Client: Which surface of the target does this antibody Fv cover?

Consultant: It covers strands and adjoining loops of a bacterial single-stranded DNA-binding protein. The structures and binding changes discussed here are computed predictions, not measurements.

Client: The target sequence is: MSYIVRTGNLASTPELRQGEHGPYTYARVIVSDRIRQEDGSYADGPAVAYDVAVSGNQATNLVDAAQMGGNIRVTFAGRYRVTEYRGEQGSRIQHEVNADEVAVSLRGQTVRVITPSTSETGD

The starting design is: VH: QVQLVQSGAEVKKPGSSVKVSCKASGYTFTNYSINWVRQAPGQGLEYLGIIYPNVGYTNYNEKFKGRVTITADKSTSTAYMELSSLRSEDTAVYYCARSFGGSLSGDRLLDVWGQGTMVTVSS VL: DVVMTQSPLSLPVTLGQPASISCRSSQSVESWFPFTLLYWFQQRPGQSPRRLIYQVSNRDSGVPDRFSGSGSGTDFTLKISRVEAEDVGVYYCMQGYIDPYTFGQGTKLEIK

Folding the sequences together gives this model.
């Protein structure tokens, strides 16, 4: 079981769900590393999709943030599993993360923090 | 009302290309993915690939990689599928369909379909 | 690709009688967070496909309760408790876990 920390953009708006153990959501996050070129400029590397499972209040807050902010950039940290399918046409890989932490990235976006006692989305 | 409206039927010669459009309305285009599926006459469904318009991420069925290109125009809420080097076996109805959330949040996976676009490849 | 194998491929049924369609995947379609990403679609003659069942057993809104899905592991079943004339069409299972998504061959349901 690996542990991973990556930052990328939500591919779409995640949906909040209610499970036996409280709220949860799944979010697909698209990650591209910035690769330095010989001329000193940067280019995006290949995009990689991560399926990130988020539980509890973080799930609620992530869904709320995505609904209000649209295309947001997030950092996730958690336990990481790779699932491989080998077929006639080659291999496909799924990147799955059980997140311990999800955070809104400050790269390229501003954030207003709402204290739980003054917000419908806070606790 | 949520709707996906596709471009009209096309007749093409072998070796040419076709570009089918899929215009979305009634929902926030960047919150969903657009998927492409085809059906040859009298045959079953075959998945071609996906785009997440929010980030431009695409993933293709390897069988069609190198011949299929999926794009999206956020300003017009329209997705496109282009298939090149057409052969007679590419004669099919081509459908667009949407999905909500990440791949694991699949209660809205392929939940709304376009009307289909017949593409006929003949000399 | 994950291969989805349906049986039967042709299913003539007497009106009012039950119908059952089997779907088998070449590998597990269960995610790490124990959801099984197995789906059923209906395609009536001349129409676009319509989703009936998501995640093995959950009916979509507006789908009659005579439709039910079940299964685990690699073996899944769609049942229609009492076939009606409007049920004529082709039924597809699909896995939505491993990209690319893959469909079964389809089962053509007809009233005999």
């Amino acid at each position: 079981m690996s542990y991973i920390v990556r930052t990328g953009n939500l591919a779409s708006t995640p949906e909040l769900r209610q499970g036996e153990h409280g709220p949860y959501t799944y979010a697909r996050v698209i990650v591209s590393d910035r690769i330095r070129q010989e001329d000193g400029s940067y280019a995006d590397g290949p995009a990689v999709a991560y399926d990130v499972a988020v539980s509890g209040n973080q799930a609620t807050n992530l869904v709320d943030a995505a609904q209000m902010g649209g295309n947001i950039r997030v950092t996730f940290a958690g336990r990481y599993r790779v699932t491989e399918y080998r077929g006639e046409q080659g291999s496909r890989i799924q990147h799955e993360v059980n997140a311990d932490e999800v955070a809104v990235s400050l790269r390229g976006q501003t954030v207003r923090v709402i204290t739980p006692s003054t917000s419908e989305t806070g606790d | 009302q949520v709707q996906l409206v596709q471009s009209g039927a096309e007749v093409k010669k072998p070796g040419s290309s076709v570009k089918v459009s899929c215009k979305a309305s009634g929902y926030t285009f960047t919150n969903y993915s657009i998927n492409w599926v085809r059906q040859a006459p009298g045959q079953g469904l075959e998945y071609l690939g996906i785009i997440y318009p929010n980030v431009g991420y695409t993933n293709y069925n390897e069988k069609f990689k190198g011949r299929v290109t999926i794009t999206a125009d956020k300003s017009t809420s329209t997705a496109y599928m282009e298939l090149s080097s057409l052969r007679s076996e590419d004669t099919a109805v081509y459908y667009c369909a949407r999905s909500f959330g990440g791949s694991l949040s699949g209660d809205r996976l392929l939940d709304v379909w376009g009307q289909g676009t017949m593409v006929t490849v003949s000399s | 690709d994950v291969v989805m194998t349906q049986s039967p491929l042709s299913l003539p049924v007497t009106l009012g009688q039950p119908a059952s369609i089997s779907c088998r995947s070449s590998q597990s379609v269960e995610s790490w967070f124990p959801f099984t990403l197995l789906y059923w679609f209906q395609q009536r003659p001349g129409q676009s496909p319509r989703r009936l069942i998501y995640q093995v057993s959950n009916r979509d809104s507006g789908v009659p309760d005579r439709f039910s899905g079940s299964g685990s592991g690699t073996d899944f079943t769609l049942k229609i408790s009492r076939v009606e004339a409007e049920d004529v069409g082709v039924y597809y299972c699909m896995q939505g876990y491993i990209d690319p998504y893959t469909f079964g061959q389809g089962t053509k349901l007809e009233i005999k």

Numbering runs sequentially along each chain. Heavy F100 lies against target T13, P14 and E15, the heavy G101 backbone hydrogen-bonds to target S12, and heavy S103 to target R28 and D51. Is the variant with heavy F100H, G101Y and S103Y a stronger binder?

Consultant: No, it is predicted to be far weaker. It cannot be placed reliably, so its contacts are unknown. Tyrosines in place of small residues may crowd the loop, but no single change can be blamed.

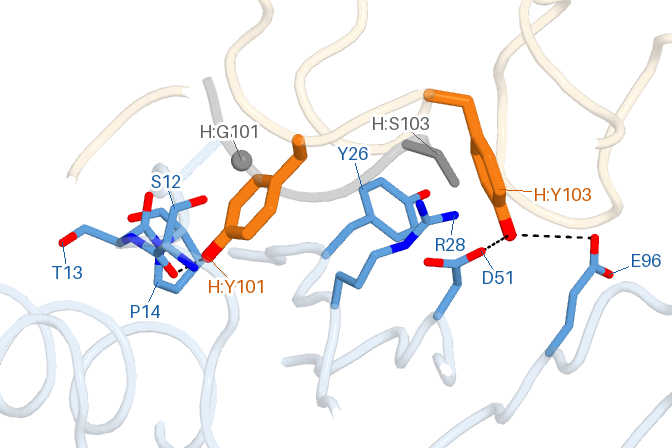
Heavy G101Y and S103Y near target S12, R28 and D51, with old side chains gray, new ones orange and target residues blue. In every panel, a dashed line is a polar contact in that particular model; a bond that most other predictions lack is treated as absent in the text.

Client: Heavy G102 grazes target S12, Y26 and R28, heavy S103 bonds to target R28 and D51, and light Y97 hydrogen-bonds to target R81, Q94 and E96. Characterise the effect of heavy G102Q and S103R with light Y97L.

Consultant: Very unfavourable: predicted binding suffers greatly, and no dependable arrangement emerges. Added bulk and lost hydroxyl groups could both contribute.

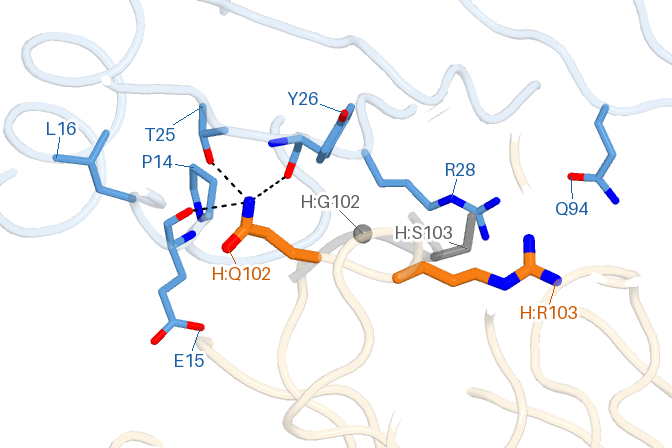
Heavy G102Q and S103R with target P14, Y26 and R28.

Client: Heavy N54, in CDR-H2, hydrogen-bonds to target N71 and the backbone of target L10. Is N54L expected to increase affinity?

Consultant: Yes, an increase is expected, and this becomes the parent sequence. Leucine rests against target A11, S12 and N71. Nonpolar packing apparently outweighs the lost hydrogen bonds, which include heavy G101 to target S12 and heavy S103 to target R28.

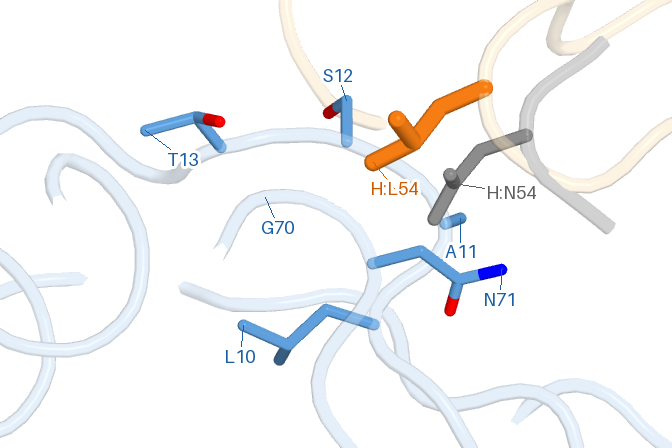
Heavy N54L among target L10, A11, S12 and N71.

Client: Heavy F100 now touches target P14 and E15, heavy D107 forms a salt bridge with target R17, and light S31 brushes target R81 and E96. Assess whether heavy F100Y and D107E with light S31F gain or lose affinity.

Consultant: They are predicted to lose a great deal. Light F31 reaches target Y26, D51 and E96, but heavy Y100 keeps only target E15. Heavy E107 loses the salt bridge and sits near that same glutamate, so repulsion may contribute.

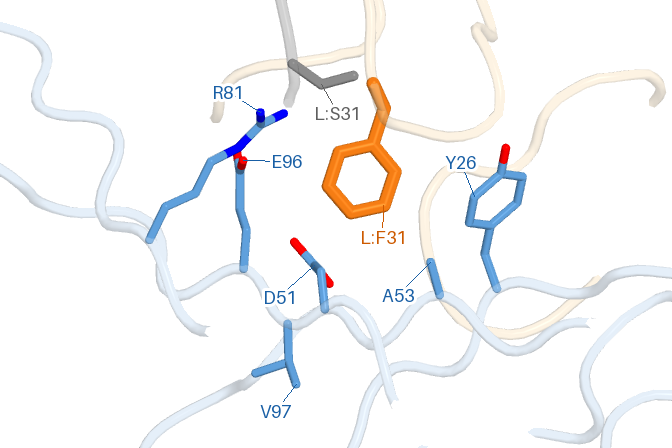
Light S31F with target Y26, D51 and E96.

Client: Light F33, in CDR-L1, contacts target Y26, A53, E96, V97 and N98. Is the F33I variant a stronger binder?

Consultant: No, it is modelled as much weaker. Isoleucine keeps target Y26, A53 and N98 but misses E96 and V97. A branched side chain probably cannot cover this patch as a flat ring does.

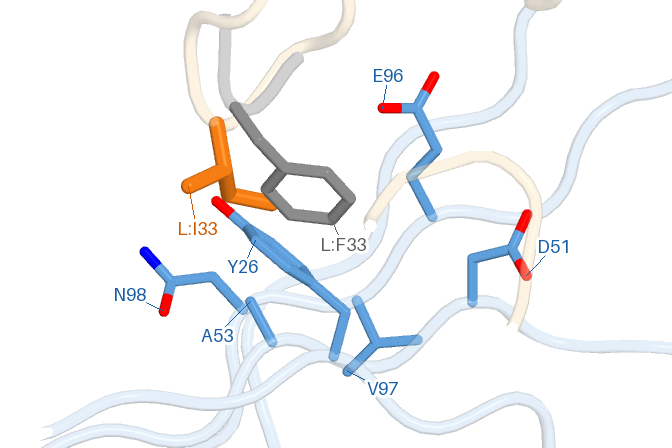
Light F33I beside target Y26, A53, E96 and V97.

Client: Heavy Y52 leans on target A11 and R28, also hydrogen-bonding to the arginine. Characterise the effect of Y52K.

Consultant: Strongly unfavourable for computed binding. The variant's placement is uncertain, but lysine removes the ring and would plausibly be repelled by target R28.

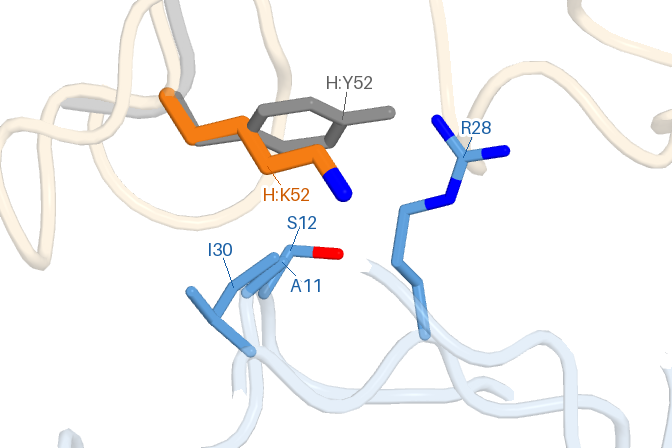
Heavy Y52K, overlaid on the parent's pose, near target A11 and R28.

Client: Heavy R108, in CDR-H3, forms a salt bridge with target E15 while close to the like-charged target R17. Is R108M expected to increase affinity?

Consultant: No; a decrease is expected. Methionine only skims target E15, suggesting that the bridge is worth more than relief from repulsion.

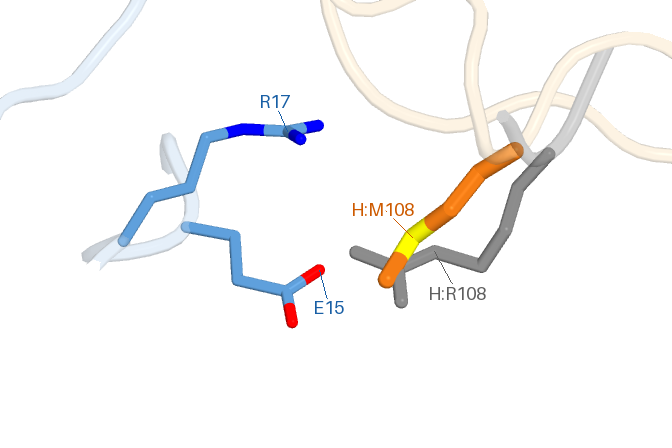
Heavy R108M with target E15 and R17.

Client: Heavy L54 meets target A11, S12 and N71. Light W32 spans target M1, R79 to R81 and E96 to N98, beside light F33 on target Y26 and A53. Assess heavy L54T with light W32Y and F33I.

Consultant: A large loss of affinity is predicted, with no trustworthy bound structure. Light F33I is already very damaging alone, so the other changes cannot be judged separately.

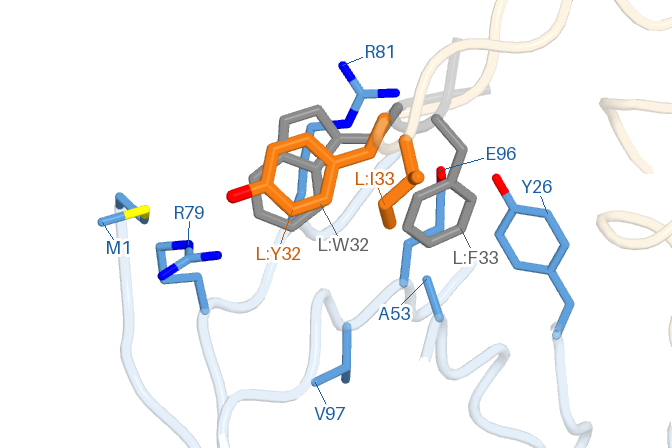
Light W32Y and F33I with target M1, Y26, R81 and E96.

Client: Heavy G101 now makes only glancing contact with target S12. Is the G101S variant a stronger binder?

Consultant: No, the prediction is weaker binding. Serine makes the same faint contact, so the contacts do not explain it. The loop may need glycine's backbone freedom.

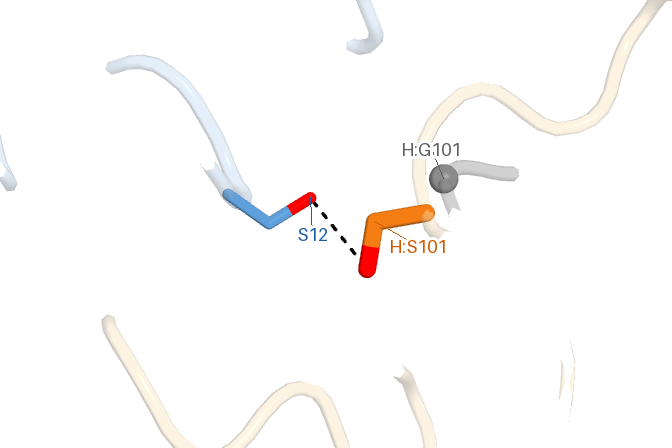
Heavy G101S beside target S12.

Client: Heavy S103 hydrogen-bonds to target D51, light S31 grazes target R81 and E96, and light Y97 bonds to target T83, Q94 and E96. Characterise heavy S103R with light S31D and Y97K.

Consultant: Unfavourable: modelled binding falls sharply, and the new contacts cannot be assigned. Every variant enlarging heavy S103 so far fares badly, hinting at limited room, though each carries other changes too.

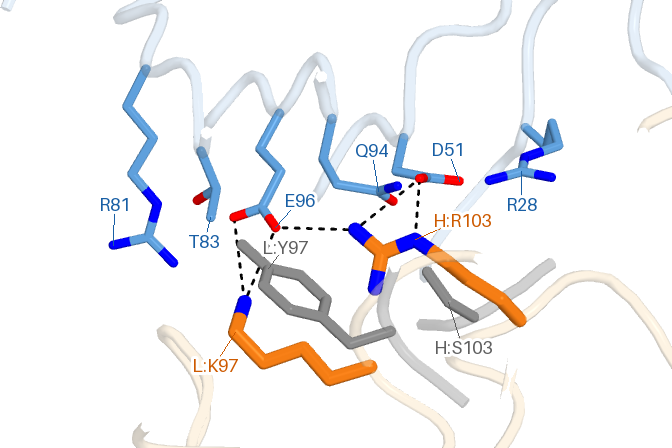
Light Y97K and heavy S103R with target D51, T83 and E96.

Client: Return to light F33, against target Y26, A53 and E96 to N98. Is F33N expected to increase affinity?

Consultant: No; a decrease is expected, though smaller than with isoleucine. Asparagine gives up the ring's packing but hydrogen-bonds to target N98, which may partly compensate.

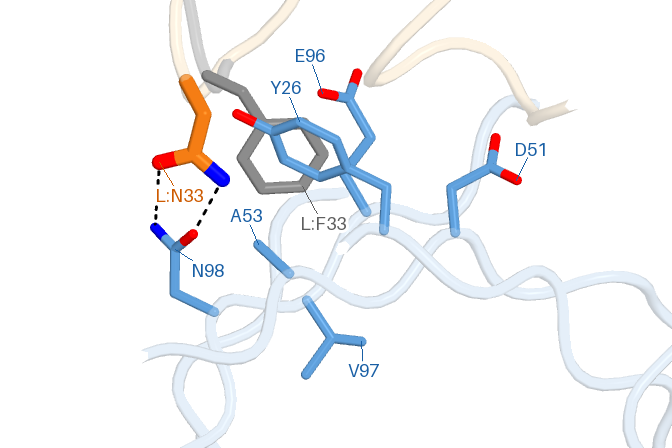
Light F33N near target Y26, A53 and N98.

Client: Heavy F100 sits against target P14 and E15. Assess whether the F100R variant is likely to gain or lose affinity.

Consultant: It is predicted to gain, and the change joins heavy N54L in the parent sequence. Arginine stays against target E15 and hydrogen-bonds to the backbone of target T13. Its long, positively charged side chain probably suits this acidic loop.

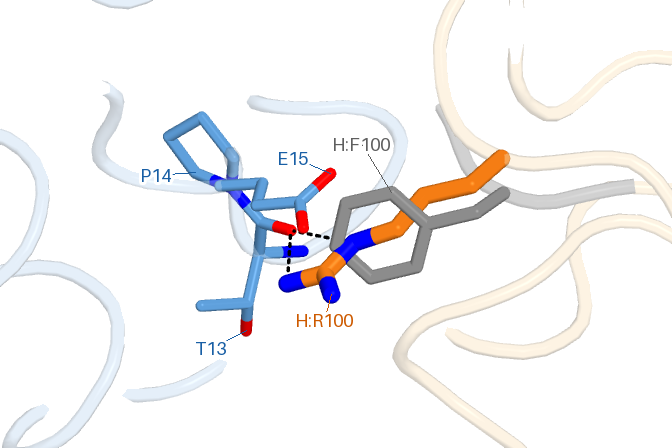
Heavy F100R with target T13, P14 and E15.

Client: Heavy R100 holds those contacts, while light S31 and P100 scarcely reach target E96 and R92, respectively. Is the variant with heavy R100L, light S31R and light P100L a stronger binder?

Consultant: No, it is computed to be weaker. Light R31 forms a salt bridge with target E96, and light L100 meets target R92. However, heavy L100 lacks the bond to target T13, and light W32 and Y97 lose backbone hydrogen bonds to target E96 and Q94. The new contacts may come at the expense of better ones.

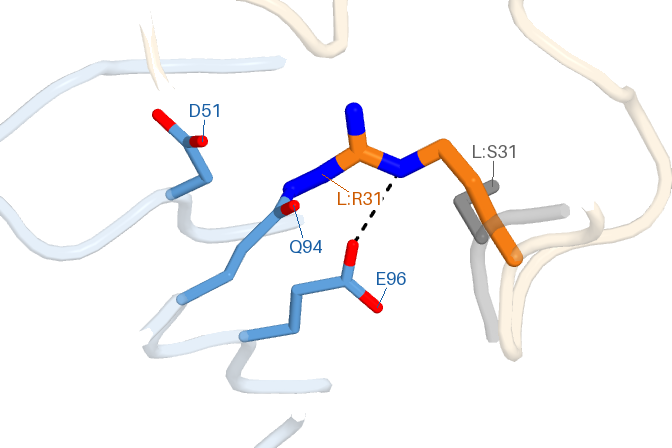
Light S31R near target D51, Q94 and E96.

Client: Heavy R108 still pairs with target E15, near target R17. Characterise the effect of R108K.

Consultant: Neutral: predicted binding is about the same, and the parent sequence keeps arginine. Lysine preserves the salt bridge. Set beside methionine, this suggests that the positive charge is what matters.

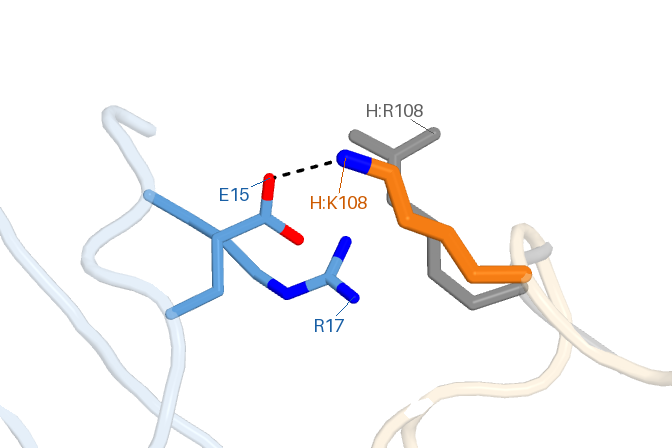
Heavy R108K beside target E15 and R17.

Client: Heavy S105 brushes target R17 and Y26, light P34 has no lasting target contact, and light D99 forms a salt bridge with target R92. Is heavy S105G with light P34G and D99E expected to increase affinity?

Consultant: Yes, an increase is expected, and all three changes are kept. Light E99 bridges to target R28 instead, heavy G105 grazes target R17, and light G34 makes no steady contact. Glutamate's reach or the glycines' flexibility could help, but their effects cannot be separated.

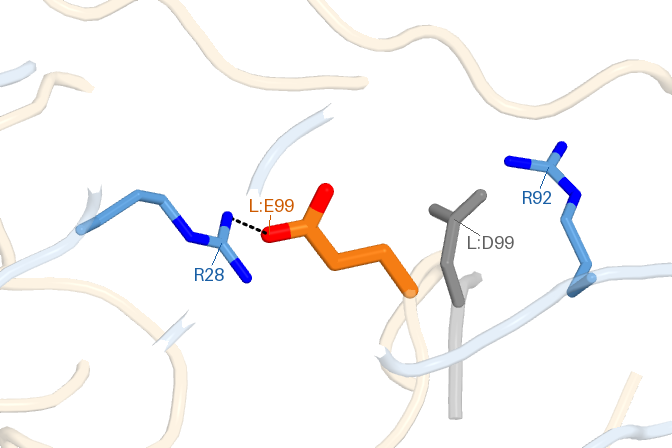
Light D99E with target R28 and R92.

Client: Which design is best overall?

Consultant: The one with heavy N54L, F100R and S105G plus light P34G and D99E. It is predicted to bind far better than the start, with a confidently modelled interface.

Its sequence is: VH: QVQLVQSGAEVKKPGSSVKVSCKASGYTFTNYSINWVRQAPGQGLEYLGIIYPLVGYTNYNEKFKGRVTITADKSTSTAYMELSSLRSEDTAVYYCARSRGGSLGGDRLLDVWGQGTMVTVSS VL: DVVMTQSPLSLPVTLGQPASISCRSSQSVESWFGFTLLYWFQQRPGQSPRRLIYQVSNRDSGVPDRFSGSGSGTDFTLKISRVEAEDVGVYYCMQGYIEPYTFGQGTKLEIK

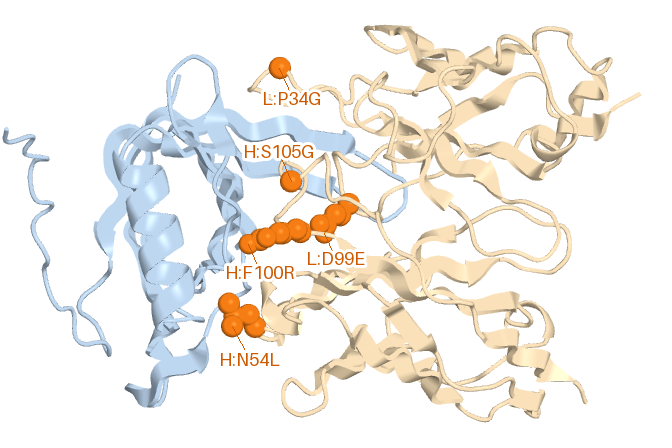
The whole final complex, with the target pale blue, the binder pale orange and side chains that differ from the start as orange spheres.

Client: What does this target want from a binder?

Consultant: The predictions favour leucine at heavy 54 against target A11, S12 and N71, arginine at heavy 100 by target T13 and E15, and a positive charge at heavy 108 for target E15. They favour aromatic rings at heavy 52, by target R28, and light 33, by target Y26. Light W32 and Y97 cover the strands around target E96, while the acidic heavy D107 and light E99 pair with target R17 and R28, though no variant isolates these residues.

They argue against replacing those rings at heavy 52 or light 33, neutralising heavy 108 and giving up glycine at heavy 101. Less certainly, they disfavour bulk at heavy 103 or light 31.